The target was a transketolase C-terminal domain-containing protein from a Treponema endosymbiont of Eucomonympha sp.

Target sequence: MYHESHPFSVGKSIEIKPCRDIAIFSMGSILPEVVSAALKLQERHINARVINVHTLKPIDKEAVIKAASETRILFSVEEHTVFGGLGGIIAEILAETGAGVKLKRIGLPDSFAAGYGSVQDVRRMNCLDSDSIFTVIYKSIEGEI

Starting minibinder sequence: SSEAELEREYRDALDILRAIEEMGGKVSPELAARFLANNFPNAARRYRERYPEAADDPFLREIVDRYIRLAQ

The predicted pose of the binder on its target:
Amino acid sequence: MYHESHPFSVGKSIEIKPCRDIAIFSMGSILPEVVSAALKLQERHINARVINVHTLKPIDKEAVIKAASETRILFSVEEHTVFGGLGGIIAEILAETGAGVKLKRIGLPDSFAAGYGSVQDVRRMNCLDSDSIFTVIYKSIEGEI
Amino acid sequence: SSEAELEREYRDALDILRAIEEMGGKVSPELAARFLANNFPNAARRYRERYPEAADDPFLREIVDRYIRLAQ
């Protein structure tokens, strides 16, 4: 939702882009951790659009392009190596369209094997729990501002 | 494309409601409703058509009811 504002430029509609809007693309069962992180960001007055990706083939390319035009930094979160998955496909779209937005990819390291324990234990060990996701995002926003 | 965007908002809002359910009530209905209203401003327009199905759980029902009120 945009701020109500009366003055606008000739030839433009009234449009206000929040300075702190970010977009977080999530895929798979990690979505609850992403939503929890986004709620923590909202408490810090950072509006995070959460986009759940159901399929990589085809991916919703328009959602990626729209997010890139509306935000200063994009995030991808997946329980997969960031190479060849959700983050990889988003990176390919951004490169092909020439979008000037940064992408921070959050996922498993390329060489990591799954640990032992509950899903939550493995997520914490790999910094994919909600607190870790929040911290990475928050630091990335501060570094870009 | 407007209709496709509304369908996308409904799908994403339903996904988020289910993710909140998986958190087992660790999030207040007020905070969750505010999040939905901020992220999905148009989805409330179709309140009776889509969200009652997603909110069969009493906890989710409360979130949806508050979300609809905040989005009006």
């Amino acid at each position: 939702m945009y701020h109500e504002s009366h003055p606008f430029s000739v030839g433009k509609s009234i449009e206000i882009k929040p300075c702190r809007d970010i977009a977080i693309f999530s895929m798979g069962s990690i979505l609850p951790e992403v939503v929890s992180a986004a709620l923590k960001l909202q408490e810090r007055h950072i509006n995070a659009r959460v986009i759940n990706v159901h399929t990589l083939k085809p991916i919703d390319k328009e959602a990626v392009i729209k997010a890139a035009s509306e935000t200063r930094i994009l995030f991808s979160v997946e329980e997969h190596t960031v190479f060849g998955g959700l983050g990889g496909i988003i990176a390919e779209i951004l490169a092909e369209t020439g979008a000037g937005v940064k992408l921070k990819r959050i996922g498993l390291p390329d060489s990591f094997a799954a640990g032992y324990g509950s899903v939550q234990d493995v997520r914490r060990m790999n910094c994919l729990d909600s607190d870790s996701i929040f911290t990475v995002i928050y630091k990335s926003i501060e570094g870009e501002i | 494309s407007s209709e496709a965007e509304l369908e996308r908002e409904y799908r994403d809002a339903l996904d988020i409601l289910r993710a909140i359910e998986e958190m087992g009530g660790k999030v207040s209905p007020e905070l969750a409703a505010r999040f939905l209203a901020n992220n999905f401003p148009n989805a409330a327009r179709r309140y009776r058509e889509r969200y009652p199905e997603a909110a069969d759980d009493p906890f989710l029902r409360e979130i949806v009811d508050r979300y609809i009120r905040l989005a009006q």

All structures and binding effects described here were computed rather than measured, and would need to be confirmed by experiment.

## Variant 1: Arg8 to His

With binder Arg8 changed to His, the variant was predicted to perform far worse than the starting design. Arg8, in the first helix, had formed a salt bridge with target loop residue Asp60, and the variant could not be placed reliably on the target. Histidine is shorter and mostly uncharged, so it probably could not maintain that pairing.

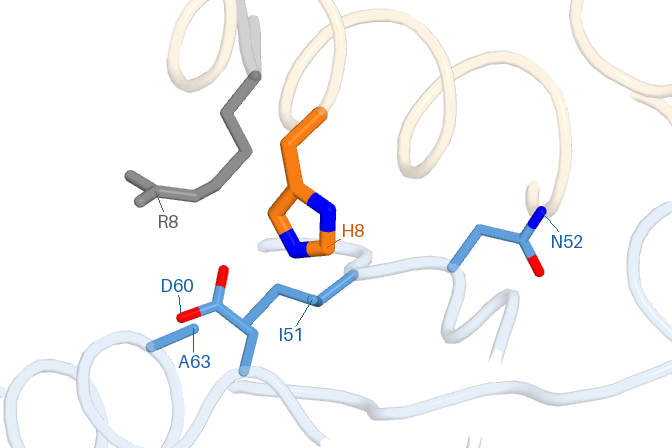
Arg8 to His, laid onto the earlier pose, with the old side chain gray, the new one orange and target residues, including Asn52 and Asp60, blue. Dashes in these pictures mark polar contacts in a single prediction; the description keeps to bonds found in a majority of the models.

## Variant 2: Ala19 to Asn

Changing binder Ala19 to Asn was expected to weaken binding greatly. This first-helix alanine had rested against target Leu31, Pro32 and Val35, whereas the variant had no dependable binding arrangement. A larger, polar side chain was probably hard to accommodate on that nonpolar patch.

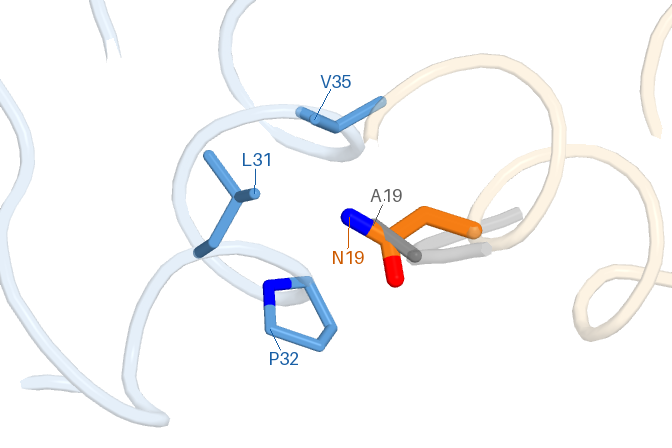
Ala19 to Asn, with target Leu31, Pro32 and Val35.

## Variant 3: Ala19 to Phe

With binder Ala19 changed to Phe, the complex was predicted to form far less readily. Again, no credible arrangement replaced alanine's fit against target Leu31, Pro32 and Val35. Because a hydrophobic replacement fared poorly too, lack of space was the likeliest common cause.

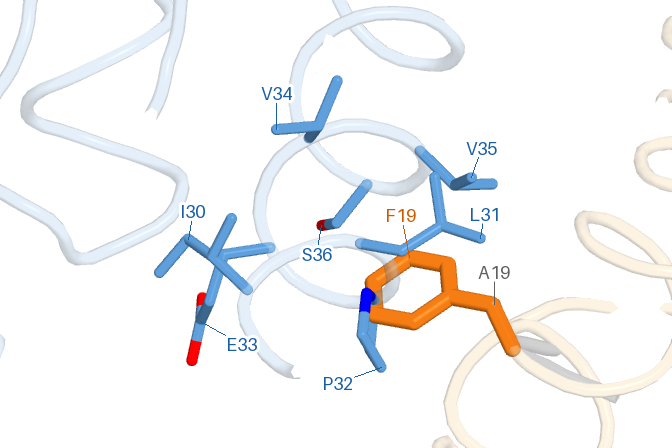
Ala19 to Phe, laid onto the earlier pose, with target residues including Leu31, Pro32 and Val35.

## Variant 4: Asp15 to Gly

The modelled interface for binder Asp15 to Gly was much poorer than that of the starting design. From the first helix, Asp15 had hydrogen-bonded to target Asn52 and His54, and without it the binder's position was uncertain. Glycine has no side chain to make these bonds and may also have destabilized the helix.

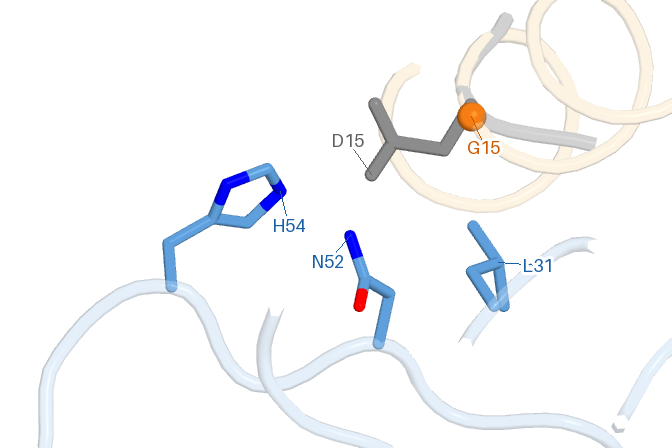
Asp15 to Gly, laid onto the earlier pose, with target Leu31, Asn52 and His54.

## Variant 5: Ile16 to Phe

Predicted binding deteriorated sharply after binder Ile16 was changed to Phe. The isoleucine, in the first helix, had lain against target Val35, but no reliable complex emerged for the variant. The aromatic ring preserved hydrophobic character and was probably too bulky for the site.

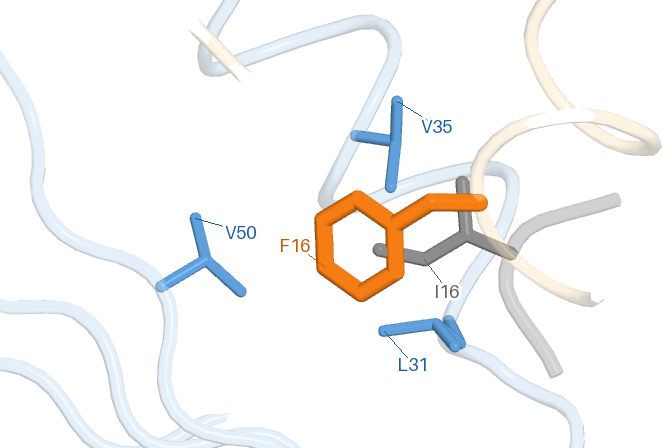
Ile16 to Phe, with target Leu31, Val35 and Val50.

## Variant 6: Gly25 to Pro

Binder Gly25 to Pro was predicted to be favorable for binding, and the variant became the best design so far. Neither residue made lasting contact with the target from this loop between the first two helices. Nearby, binder Met23 gained contact with target Pro32, while binder Val27 lost contact with target Leu39. Proline restricts backbone motion and may have steadied the loop.

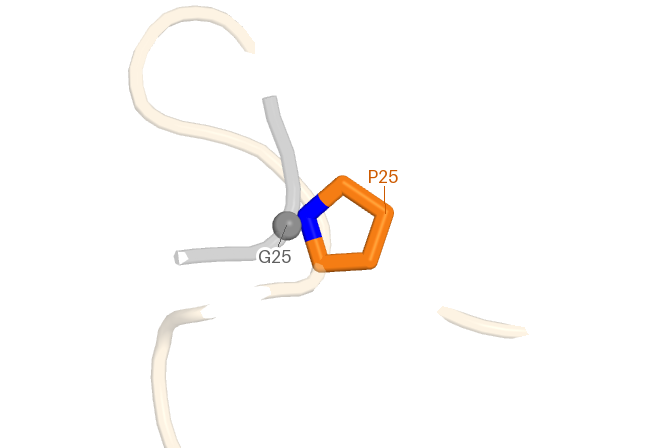
Gly25 to Pro, with no target residue close enough to be drawn.

## Variant 7: Ser28 to Asp

In the prediction, the form with binder Ser28 changed to Asp outperformed the best design so far, and the substitution was carried forward alongside Pro25. This loop position had no persistent target contact before or after, so contacts did not explain the gain. Aspartate often stabilizes the start of a helix and may have done so for the second helix.

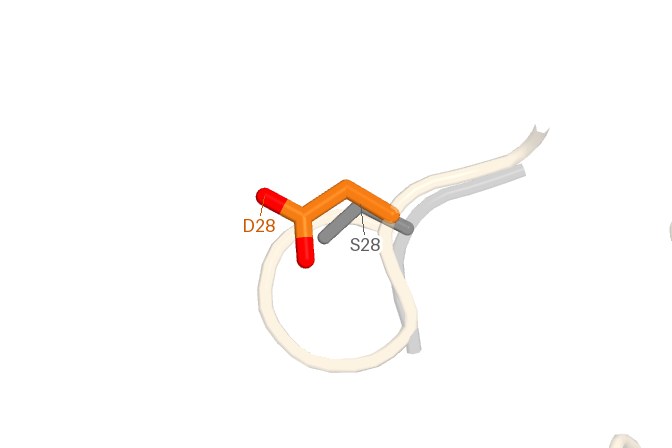
Ser28 to Asp, with no target residue close enough to be drawn.

## Variant 8: Ile16 to Lys

Changing binder Ile16 to Lys was predicted to make binding much weaker than in the best design so far. Ile16 by now touched both target Val35 and Val50, while the lysine variant could not be positioned with confidence. A long, charged side chain was probably a poor match for these valines.

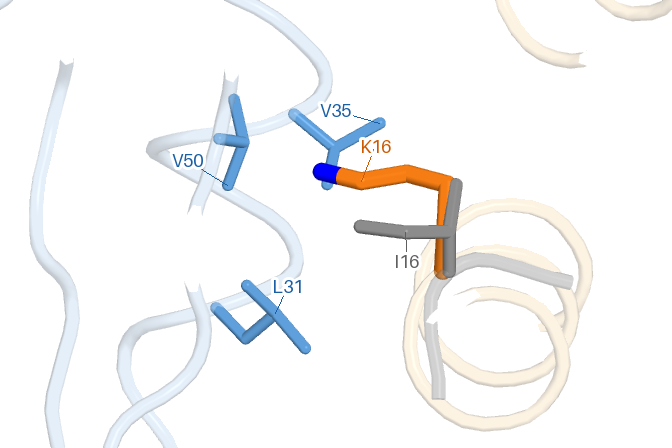
Ile16 to Lys, laid onto the earlier pose, with target Leu31, Val35 and Val50.

## Variant 9: Ile16 to Phe

With binder Ile16 changed to Phe, this time alongside Pro25 and Asp28, the complex was expected to form far less readily than for the best design so far. The ring retained contact with target Val35 and Val50 and added target Leu31. New contacts appeared elsewhere, including a hydrogen bond from binder Asp12 to target His54. However, binder Asp15 lost its bond to that histidine, binder Ala19 left target Leu31, and binder Met23 left target Val35. The ring appeared to fit only by disturbing its neighbors.

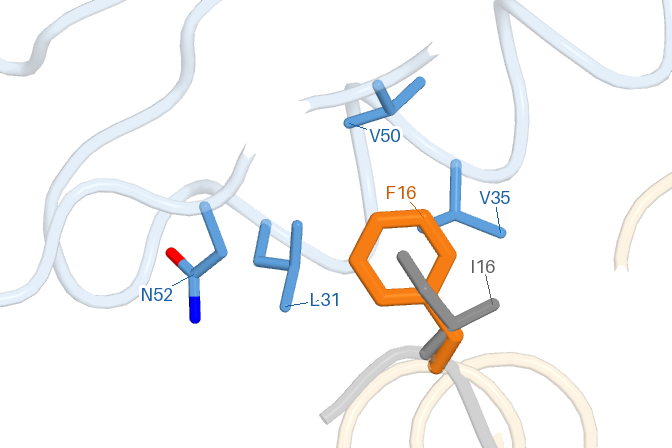
Ile16 to Phe, with target Leu31, Val35, Val50 and Asn52.

## Variant 10: Asp15 to Leu

The computed interface for binder Asp15 to Leu fell far short of the best design so far. Leucine exchanged the hydrogen bonds to target Asn52 and His54 for contact with target Leu31. Binder Ala19 lost contact with that leucine and binder Glu22 with target Pro32, although binder Met23 and Asn39 gained interactions. Since leucine favors helices, the missing hydrogen bonds best explained the results for both Gly and Leu.

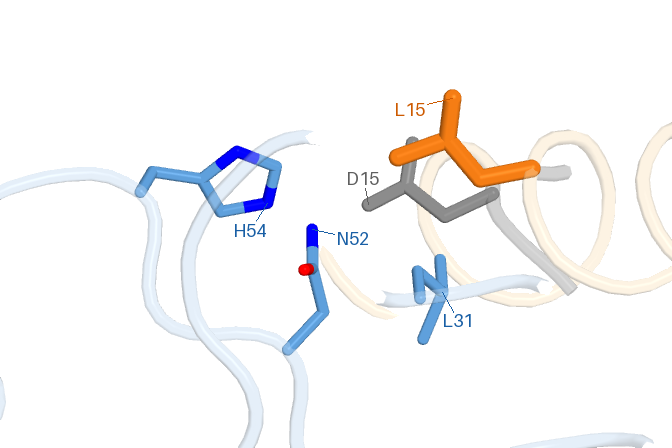
Asp15 to Leu, with target Leu31, Asn52 and His54.

## Variant 11: Glu22 to Ala

Predicted binding remained comparable after binder Glu22 was changed to Ala, and the substitution was not retained. Both residues touched target Pro32 from near the end of the first helix. The contact probably required only the nonpolar base of the side chain, with little contribution from the charge.

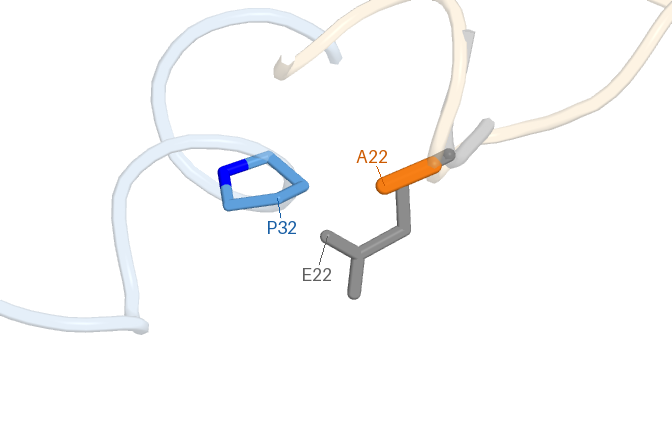
Glu22 to Ala, with target Pro32.

## Variant 12: Asn39 to Gln

The modelled effect of binder Asn39 to Gln was favorable, and this variant became the best design so far. Asn39, in the second helix, had only grazed the target strand at Ala48, Arg49 and Val50. Glutamine lay against Arg49 and hydrogen-bonded to the Val50 backbone. Its extra methylene group probably brought the amide within easier reach of the strand.

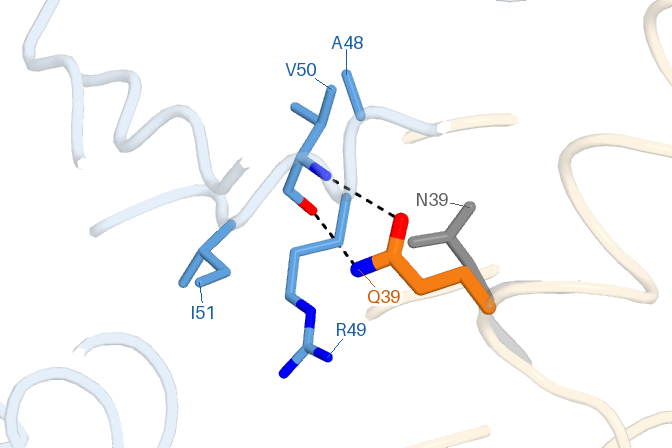
Asn39 to Gln, with target Ala48, Arg49, Val50 and Ile51.

## Variant 13: Gln39 to Glu

The form with binder Gln39 changed to Glu was predicted to perform far worse than the best design so far. The interactions with target Arg49 and Val50 gave way to an uncertain placement of the binder, despite the opportunity to pair with the arginine. Glutamate matches glutamine in length but lacks its hydrogen-bond donor, and its charge may have been unfavorable beside a backbone carbonyl.

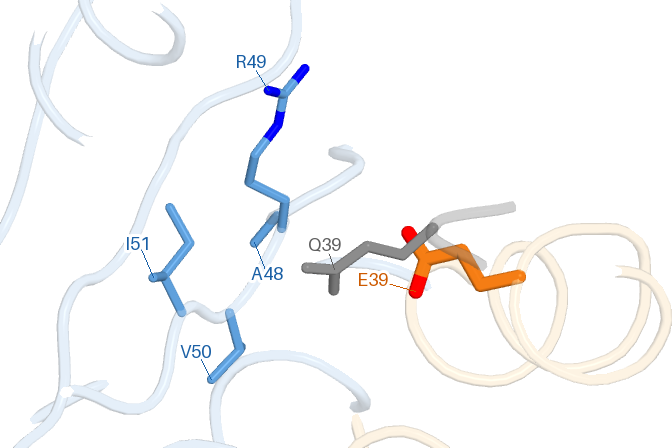
Gln39 to Glu, laid onto the earlier pose, with target Ala48, Arg49, Val50 and Ile51.

## Variant 14: Phe35 to Tyr

With Phe35 changed to Tyr, the binder was expected to bind about as well as the best design so far, which was therefore kept. This second-helix ring still touched target Ala38, Leu39 and Gln42, but no longer Val50. Tyr35 added a hydrogen bond through its own backbone to target Gln42 and another to the backbone of target Ala48. Binder Asn38 and Gln39 gained bonds to target Asn47, while Gln39 lost its bond to target Val50 and binder Leu31 lost packing against target Gln42. The gains and losses apparently balanced.

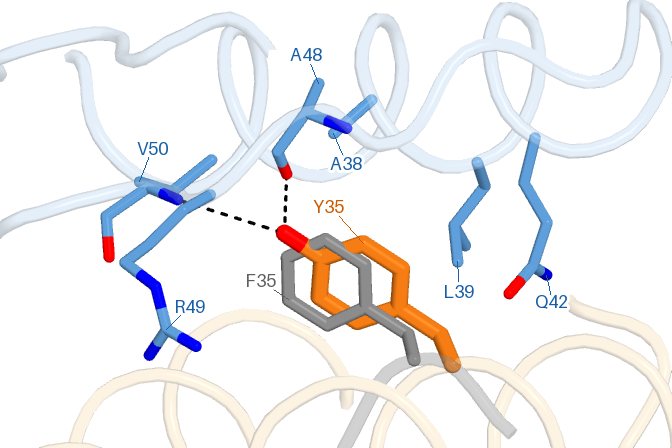
Phe35 to Tyr, with target residues including Ala38, Leu39, Gln42, Ala48 and Val50.

## Variant 15: Ile16 to Arg

After binder Ile16 was changed to Arg, the complex was predicted to form much less readily than for the best design so far. Isoleucine had fitted against target Val35 and Val50, but arginine gave no trustworthy arrangement. Together with Phe and Lys, this suggested a site that needed a compact, nonpolar side chain.

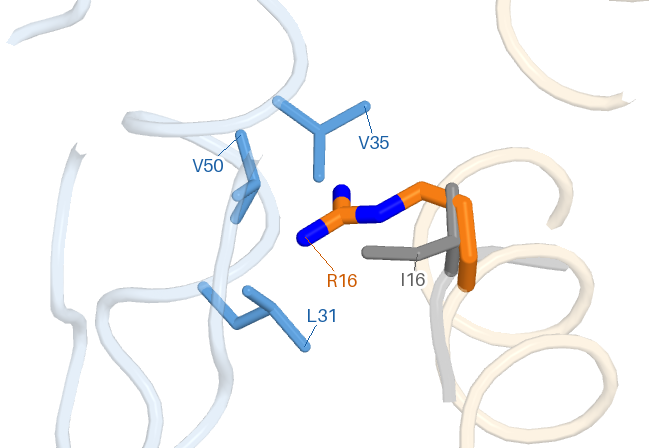
Ile16 to Arg, laid onto the earlier pose, with target Leu31, Val35 and Val50.

## Variant 16: Leu31 to Tyr

For binder Leu31 to Tyr, the predicted interface was poorer than that of the best design so far. This second-helix leucine had nestled against target Leu39, Gln42 and Glu43. Tyrosine kept the Glu43 contact and a hydrogen bond from its own backbone to Gln42, but lost the packing against Leu39 and Gln42. The flat, larger ring probably fitted the target helix less closely.

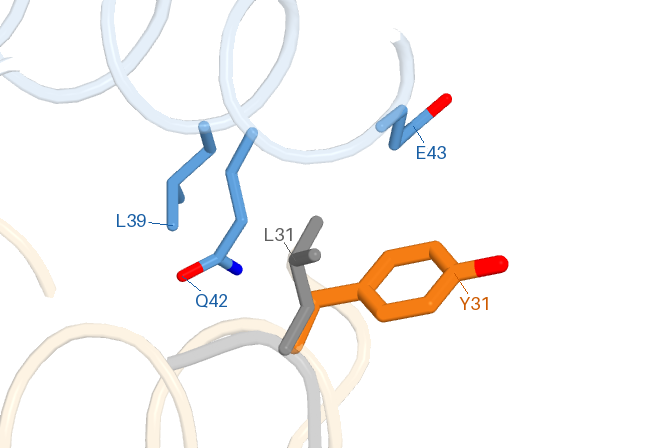
Binder Leu31 to Tyr, with target Leu39, Gln42 and Glu43.

## Final design and target preferences

The best design overall was variant 12, combining Gly25 to Pro, Ser28 to Asp and Asn39 to Gln. It was predicted to bind far better than the starting design, with a confidently modelled interface.

Final sequence: SSEAELEREYRDALDILRAIEEMGPKVDPELAARFLANQFPNAARRYRERYPEAADDPFLREIVDRYIRLAQ

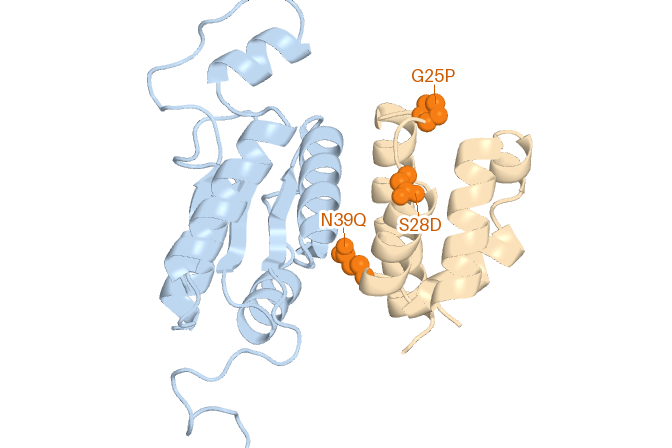
The final complex, with the target pale blue, the binder pale orange and side chains that differ from the start as orange spheres.

The predictions favored a close-fitting nonpolar center. Binder position 19 needed a very small side chain against target Leu31, Pro32 and Val35, and position 16 a compact hydrophobic one against target Val35 and Val50. Binder Met23, which was not varied, covered target Pro32, Val35 and Ser36. On the second helix, leucine was preferred to tyrosine at position 31, while either Phe or Tyr served at position 35 against target Ala38, Leu39 and Gln42.

Around this center, the models favored specific polar partners: binder Arg8 for target Asp60, binder Asp15 for target Asn52 and His54, and the neutral amide of binder Gln39 for the target Val50 backbone. Binder position 22 tolerated alanine, and Pro25 and Asp28 helped without steady target contact. The changes predicted to be most damaging, and so best avoided, were added bulk at binder positions 16 and 19, positive charge at 16, negative charge at 39, and loss of the charged groups at 8 and 15.